Nanobody designs against the LytTR family transcriptional regulator of Rhodocytophaga rosea

Target sequence: MLCLYSEEKETFVLTHDNKTYLIDLSLDKLAEQLPASLFFRANRKFIVAATIVNSMQADTYGKLLVHLKAHPKLPPNLTISRDKAPAFRQWLKR

Starting nanobody, numbered sequentially along the chain: QVQLQESGGGLVQAGGSLRLSCAASGNTSSLLLMGWYRQAPGKEREFVAAIFLSGSTHYADSVKGRFTISRDNAKNTVYLQMNSLKPEDTAVYYCASILFNYWGQGTQVTVSS

Computed backbone of the complex, before any changes:
């Protein structure tokens, strides 16, 4: 399982085998119950697993540009807000 | 649409072991991510362990090395082997279909000192 995302007010899970499943829960609800050690609410559109994060770089305003592993159904990048950047770095630590 | 039934809870001495079972029914997508959570009196429900349909596992730090989650996909059953139990493991343990918000009724685990 690679990530969960919101599209057109619907929630989907994308699995490693390129399958997409519709989930009848919002990302807000999922963020409350998903294991926080395994998943991070990256922004309004995405909850990500650590395994899909390839690299990251900060911009001049403290936001993180997160490069995702190459996958046909994933965007190449996500943006994490300045407010969430410290928590994301701590969550991803090795 | 998913039914979850836990079993295997009980009273055990500190240092002992218990094995919890969760019989699940539902379509394949409902069983993609199964897990165990626990809730002690006066505390919030907390994550214990999760297992993907693929067999990949994840554990809370407090149980890693002592607890093992497993599944038998032919029987649609998820297990939690709990070894080296401590009094702080005392809680009601819930089986969950995490992505679809289905929960069992819970099974009590009590670890006496």
């Amino acid at each position: 399982m690679l990530c969960l995302y919101s599209e057109e007010k619907e929630t989907f899970v994308l699995t490693h085998d390129n399958k997409t499943y519709l989930i009848d829960l919002s990302l807000d609800k999922l963020a409350e119950q998903l294991p926080a050690s395994l998943f991070f609410r990256a922004n309004r559109k995405f909850i990500v697993a650590a395994t899909i994060v390839n690299s990251m770089q900060a911009d001049t305003y403290g936001k993180l540009l997160v490069h995702l592993k190459a996958h046909p159904k994933l965007p190449p990048n996500l943006t994490i807000s300045r407010d969430k950047a410290p928590a994301f770095r701590q969550w991803l630590k090795r | 649409q998913v039914q979850l039934q836990e079993s295997g809870g009980g009273l055990v001495q500190a240092g002992g072991s218990l094995r919890l079972s969760c019989a699940a029914s539902g379509n394949t997508s409902s069983l993609l991510l199964m897990g165990w959570y626990r809730q002690a009196p006066g505390k919030e429900r907390e994550f214990v362990a999760a297992i993907f349909l693929s067999g990949s596992t994840h554990y809370a730090d407090s149980v890693k090395g002592r607890f093992t989650i497993s599944r038998d996909n032919a029987k649609n059953t998820v297990y939690l082997q709990m070894n080296s139990l401590k009094p702080e493991d005392t809680a009601v343990y819930y089986c969950a279909s995490i992505l679809f918000n289905y929960w069992g009724q819970g099974t009590q685990v009590t670890v006496s000192s």

All structures and binding effects here were computed rather than measured, and they may be mistaken.

Design 1. H58V changed a CDR2 histidine that hydrogen-bonded to target S37 and rested against target L38. With this swap in the starting nanobody, predicted binding declined. Valine touched target P35 and L38 but made no hydrogen bond, and binder L99 lost contact with target V13. A branched, nonpolar side chain may have fitted this loop less well, though the cause was uncertain. The starting design remained the parent.

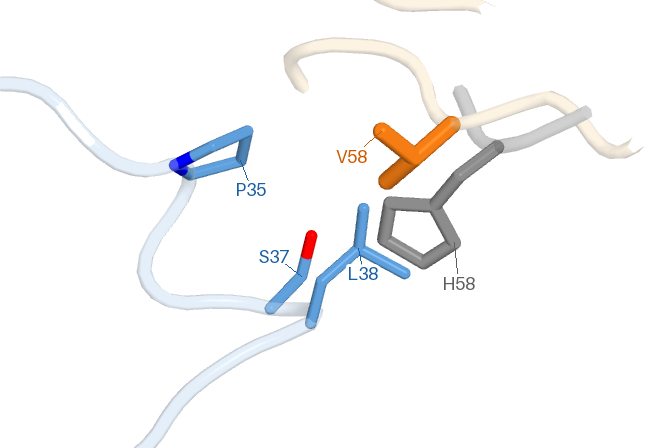
H58V beside target P35, S37 and L38, with the old side chain in gray, the new one in orange and target residues in blue. Throughout, dashed lines are the polar contacts of just the one model drawn; the discussion ignores those that don't recur across predictions.

Design 2. N101L replaced a CDR3 asparagine that lay against target L25 and Q33. The variant was predicted to outperform the parent. Leucine kept both contacts and reached K29 and L30 in the target's helix, while binder I98 gave up its backbone hydrogen bond to target Q33 and its contact with L34. Covering two leucines and the carbon stem of a lysine with a nonpolar side chain probably outweighed those losses. This design became the parent.

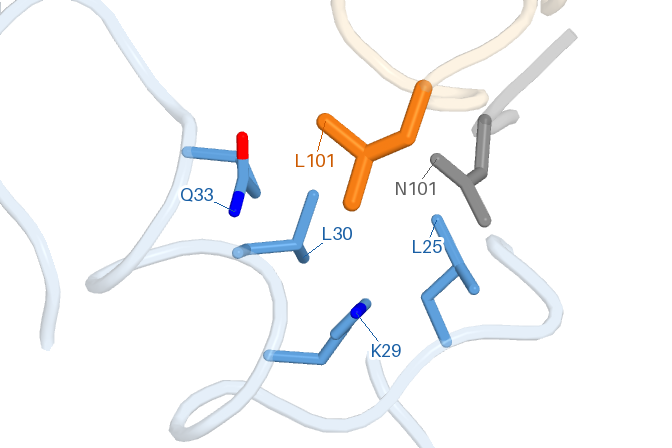
N101L with target L25, K29, L30 and Q33.

Design 3. F100I changed the neighboring CDR3 residue, whose ring leaned on target I23. Judged against the parent, the modelled hold on the target was firmer. Isoleucine only grazed target I23 and L25, but binder L32 gained a contact with target V13. The benefit may therefore have been indirect, with a smaller side chain letting the binder's loops settle closer. F100I was carried forward alongside N101L.

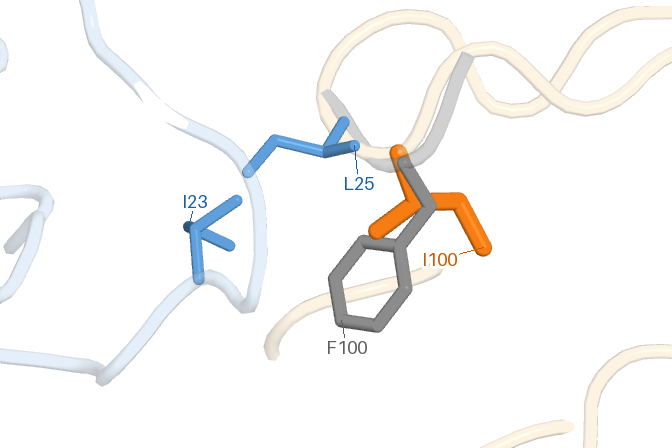
F100I with target I23 and L25.

Design 4. T28S removed a methyl group from a CDR1 threonine that sat against Y21, on a strand of the target. The swap neither helped nor hurt computed binding. Serine just brushed the tyrosine, which suggested that the threonine's closer contact had been worth little. Design 3 stayed the parent.

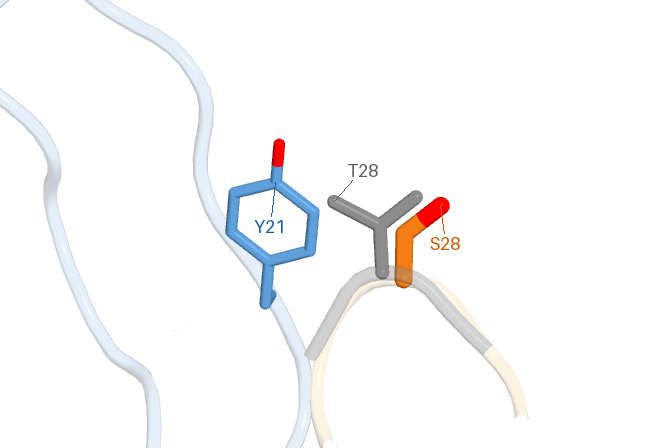
T28S next to target Y21.

Design 5. L99M altered a CDR3 leucine in contact with target M1 and V13. When it was introduced, predicted binding weakened. Methionine kept target M1 but traded V13 for F39. Both side chains are hydrophobic, so shape was the likelier issue: branched leucine may have filled the space beside V13 better than a long, flexible chain. The swap was dropped.

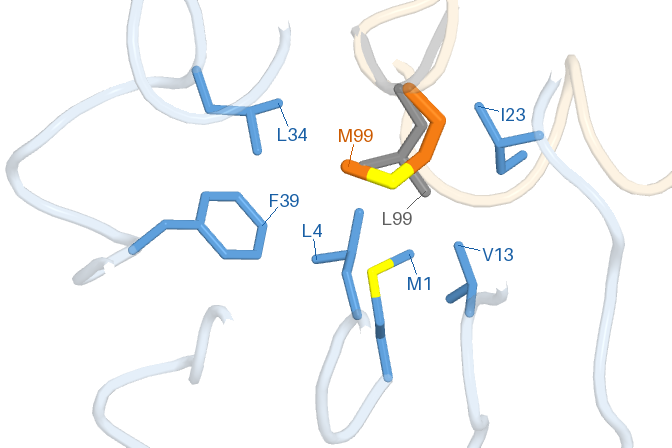
L99M among target M1, L4, V13, I23, L34 and F39.

Design 6. L32F and L101F put aromatic rings in place of two leucines. L32, in CDR1, had touched target V13, T15 and Y21, while L101 had touched target L25, K29 and Q33. The pair was predicted to underperform the parent by a wide margin. No reliable binding arrangement emerged, so the new contacts could not be read. One or both rings may have been too bulky, but their effects could not be separated. Neither was kept.

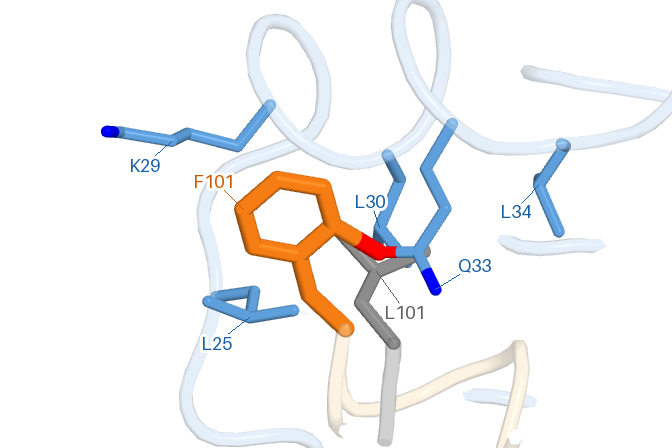
L101F with target L25, K29, L30, Q33 and L34.

Design 7. T28W placed the largest side chain where threonine had met target Y21. Compared with the parent's, this design's modelled grip was much looser. Tryptophan still lay against the tyrosine and found no further partner, while binder L32 lost target V13. Since serine had been tolerated here, the bulk plausibly nudged CDR1 out of place. T28 was retained.

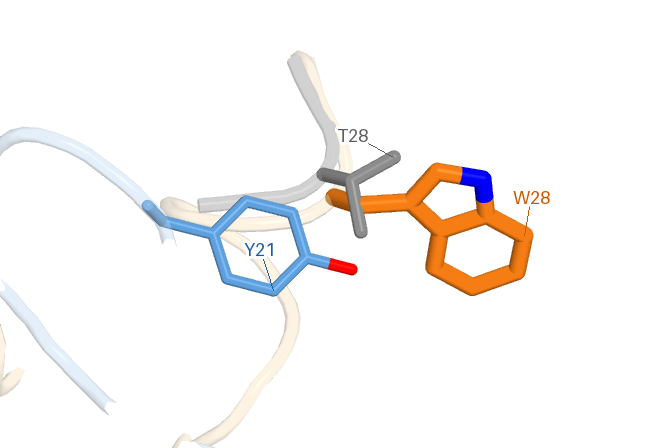
T28W next to target Y21.

Design 8. H58S shortened the histidine that touched target S37 and L38 and hydrogen-bonded to S37. The swap made no appreciable difference to predicted binding. Serine kept only the L38 contact, and binder framework residue F47 also reached that leucine. The hydrogen bond thus appeared dispensable, and its loss alone was unlikely to explain design 1. This position may simply have accepted a polar residue more readily than valine. The parent was unchanged.

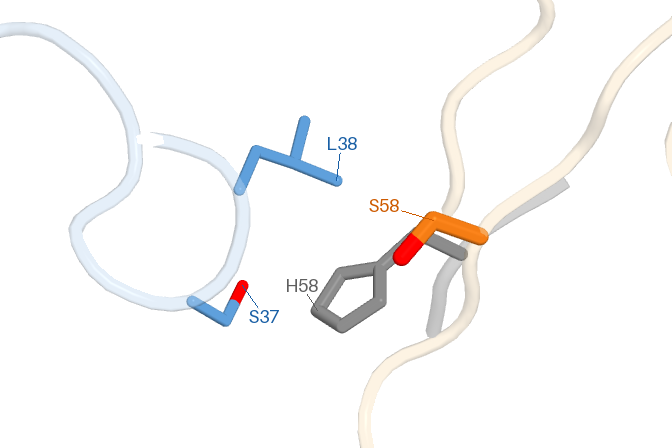
H58S with target S37 and L38.

Design 9. L32V trimmed the CDR1 leucine that spanned target V13, T15 and Y21. With valine in its place, computed binding fell. The shorter side chain still met T15 and Y21 but no longer reached V13. Leucine's extra carbon was probably needed to cover all three strand residues, and L32 was kept.

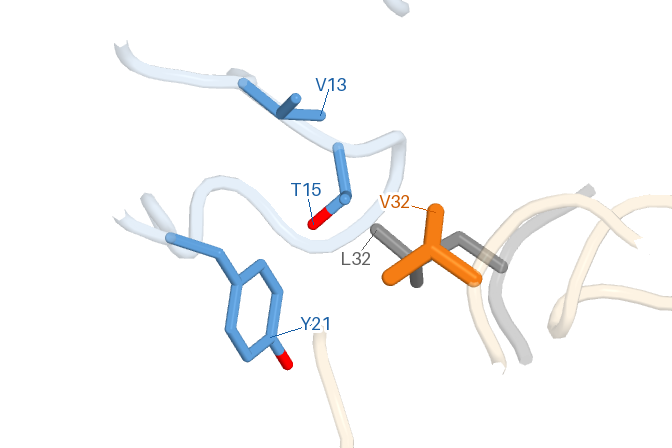
L32V against target V13, T15 and Y21.

Design 10. L101D introduced a negative charge where leucine had contacted target L25, K29 and Q33. This variant was predicted to fall far short of the parent. Aspartate touched L25 and Q33 but lost K29, forming no salt bridge with it. Binder Y37 gained a hydrogen bond to the backbone of target Q33, but binder L32, L33 and I98 lost target V13, F39 and P35, respectively. Pressing an unpaired charge against a largely nonpolar patch was the likely cost. The swap was discarded.

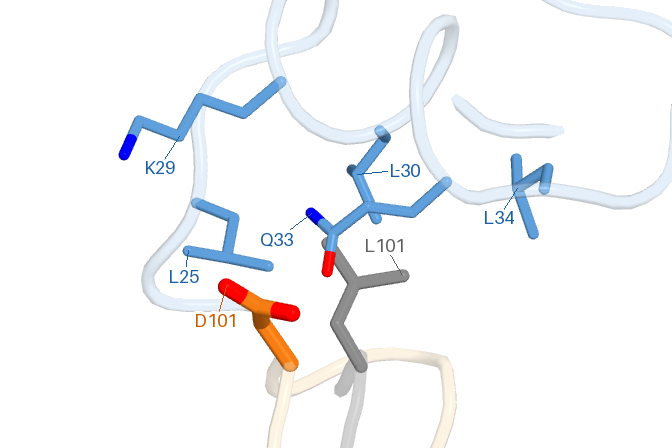
L101D with target L25, K29, L30, Q33 and L34.

Design 11. S29R changed a CDR1 serine beside target Y21, and L101N returned the leucine on target L25, K29 and Q33 to asparagine. The modelled hold was looser than the parent's. Arginine touched target Y21 and I23, hydrogen-bonded to the L22 backbone and formed a salt bridge with D24, while asparagine lost K29. Binder Y37 bonded to the target's Q33 backbone and binder L99 reached target I23, but binder L32 and L33 lost target V13 and F39. Given design 2, giving up leucine probably accounted for some of the decline, and the arginine's own value remained unknown. Neither swap was adopted.

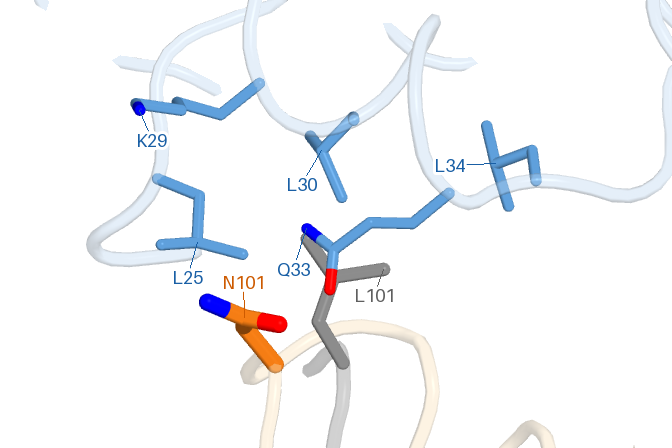
L101N with target L25, K29, L30, Q33 and L34.

Design 12. L32G removed the side chain covering target V13, T15 and Y21, and I100R replaced an isoleucine that lightly touched target I23 and L25. Together they hurt predicted binding severely. Glycine made no lasting contact, arginine only skimmed target L25, and the nanobody shifted on the target. Binder L99 picked up target L4 and F39, but binder T28 and S29 left target Y21, and binder F52 left target M1. Loss of the leucine was a plausible cause in light of design 9, although the new charge may also have contributed. Design 3 remained the parent.

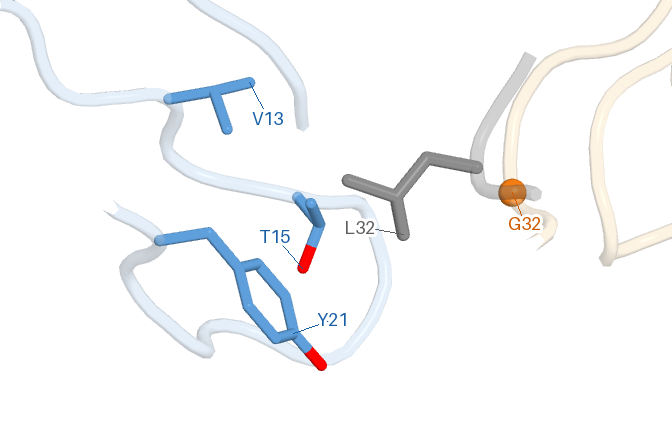
L32G with target V13, T15 and Y21.

Design 13. L33P changed a CDR1 leucine that rested on target F39. When it was introduced, computed binding dropped sharply, and the complex could not be modelled with confidence. Proline restricts the backbone and lacks an amide hydrogen, so it may have distorted the end of CDR1 as well as removing a hydrophobic contact. L33 was kept.

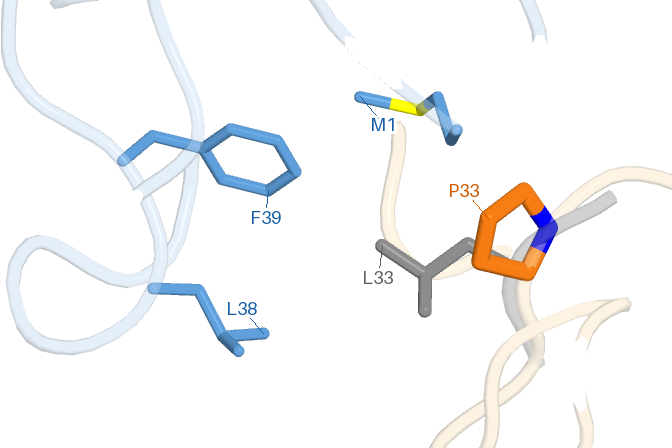
L33P laid onto the parent's pose, with target M1, L38 and F39.

Design 14. F52M replaced a CDR2 phenylalanine touching target M1 and L38, and I100V shortened the isoleucine at the edge of target I23 and L25. The combination was predicted to trail the parent. Methionine retained only target M1, valine kept just a faint contact with L25, and binder I98 lost target P35. Thinner hydrophobic contact may have been responsible, but the decline could not be assigned to either swap. Both were dropped.

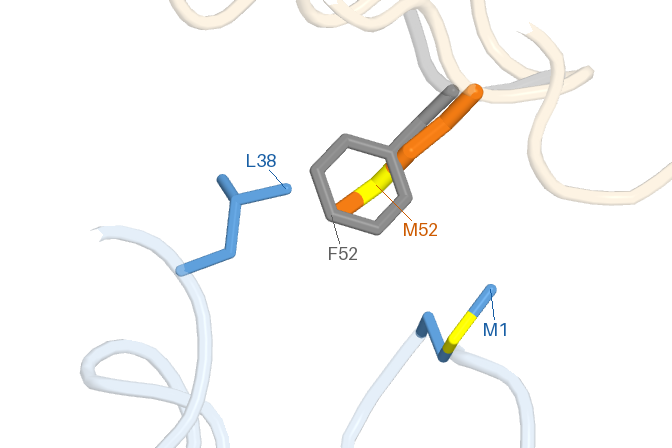
F52M with target M1 and L38.

Design 15. S54N lengthened a CDR2 serine that grazed target H16, and I98W enlarged a CDR3 isoleucine lying on target P35. Against the parent, the modelled hold was weaker. Asparagine met H16 more fully, tryptophan covered target L34 and P35, and binder L99 reached target I23, yet binder L32 lost target V13. The added bulk may have unsettled the fit elsewhere, though neither swap was tested alone. The parent stood.

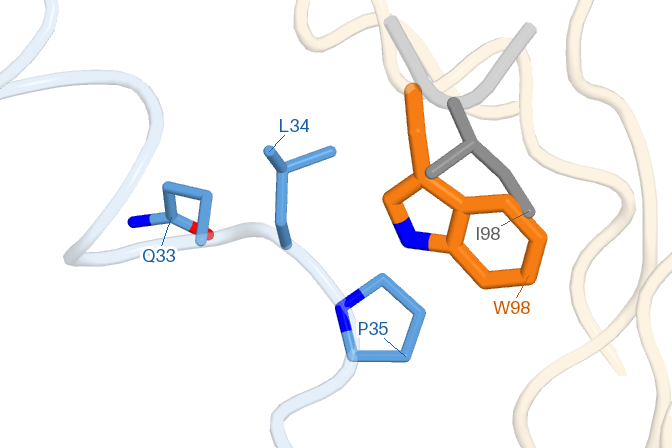
I98W with target Q33, L34 and P35.

Design 16. I98D put a carboxylate in place of the isoleucine on target P35. The swap did heavy damage to predicted binding, and no dependable placement of the nanobody was found. Target P35 and its neighbor L34 have nonpolar side chains, which probably offered the charge nothing in return for the water it would have to shed. I98 was retained.

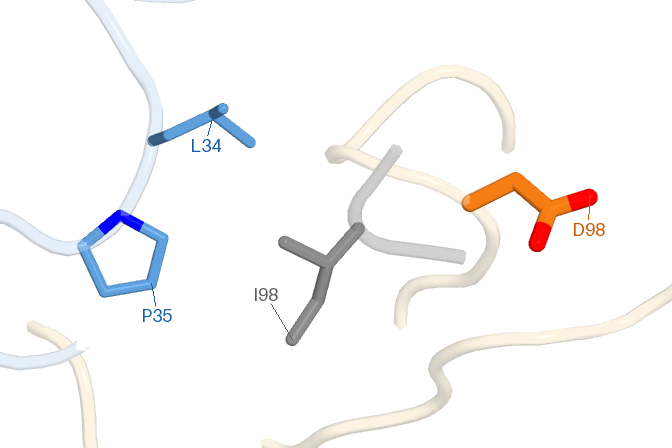
I98D laid onto the parent's pose, with target L34 and P35.

Design 17. T28A reduced the threonine beside target Y21, and F52S removed the ring that touched target M1 and L38. With both in the parent, predicted binding improved. Alanine stayed against Y21, while serine had no consistent contact with the target. Binder L33 gained target M1 and binder F47 gained target L38, although binder H58 lost its contact and hydrogen bond with target S37. Removing the ring may have let these neighbors take over its partners, but neither swap could be credited alone. This design became the parent.

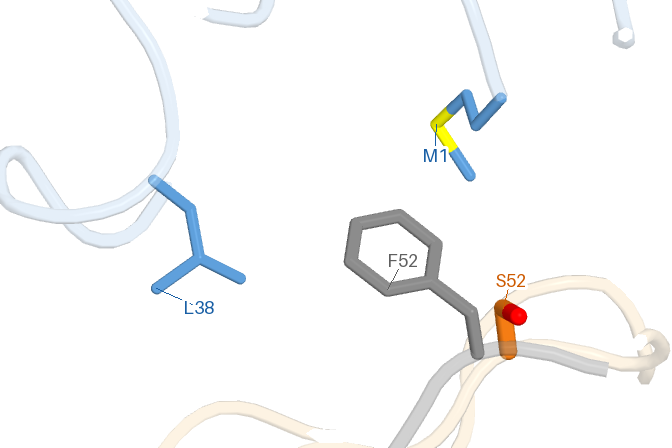
F52S with target M1 and L38.

Design 18. I100R replaced the isoleucine that brushed target I23 and L25, and L101P replaced the leucine on target L25, K29, L30 and Q33. The pair was predicted to perform far below the parent. Arginine only skirted target D24, L25 and Q33, and proline kept Q33 alone. Binder A28 and L99 also lost target Y21 and V13, respectively. Proline probably sacrificed the leucine's coverage and constrained CDR3, though the arginine's share was unresolved. Neither swap was kept.

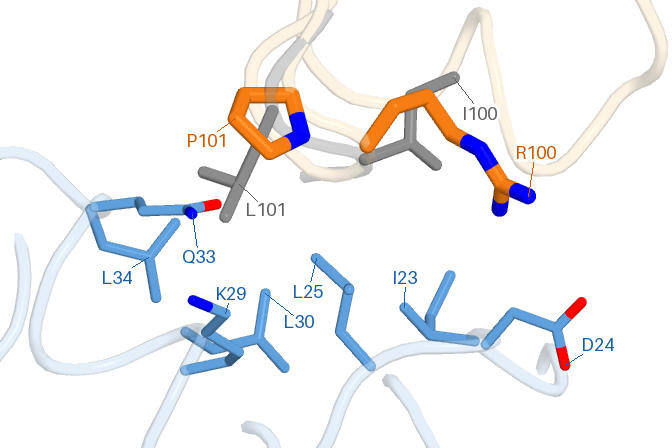
L101P and I100R with target I23, D24, L25, K29, L30, Q33 and L34.

Design 17 was the best overall, carrying T28A, F52S, F100I and N101L. It was predicted to bind far better than the starting nanobody, and its interface was modelled with confidence.

Final sequence: QVQLQESGGGLVQAGGSLRLSCAASGNASSLLLMGWYRQAPGKEREFVAAISLSGSTHYADSVKGRFTISRDNAKNTVYLQMNSLKPEDTAVYYCASILILYWGQGTQVTVSS

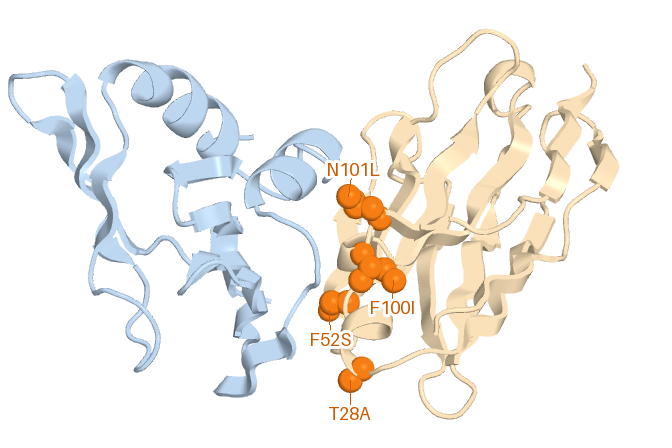
The final complex, with the target in pale blue, the binder in pale orange and the side chains that differ from the start as orange spheres.

For this target, the predictions favored medium-sized aliphatic side chains in CDR1 and CDR3. Binder L101 covered target L25, K29, L30 and Q33, and did better than asparagine or aspartate. Binder L32 bridged target V13 and Y21, where valine appeared too short, and binder L99 met target M1 and V13, where methionine did less well. Binder L33 on target M1 and F39, together with binder I98 and F47 around target P35 and L38, completed this mostly hydrophobic surface.

Around those contacts, the predictions leaned toward modest size: a small residue at binder position 28 and isoleucine rather than phenylalanine at 100. Serine at 52 was favored in combination with A28, its only test. The hydrogen bond from binder H58 to target S37 appeared optional. Binder D61 formed a salt bridge with target R94 in the final model, but its worth was never tested.

The predictions argued most strongly against aspartate at binder positions 98 and 101, proline at 33 and tryptophan at 28. Phenylalanine or glycine at 32, arginine at 100, and phenylalanine or proline at 101 also appeared in very poor designs, but only in pairs, so the case against each was less certain. Extra contacts or hydrogen bonds did not by themselves signal stronger predicted binding, and they were a poor trade when the central leucines lost their partners.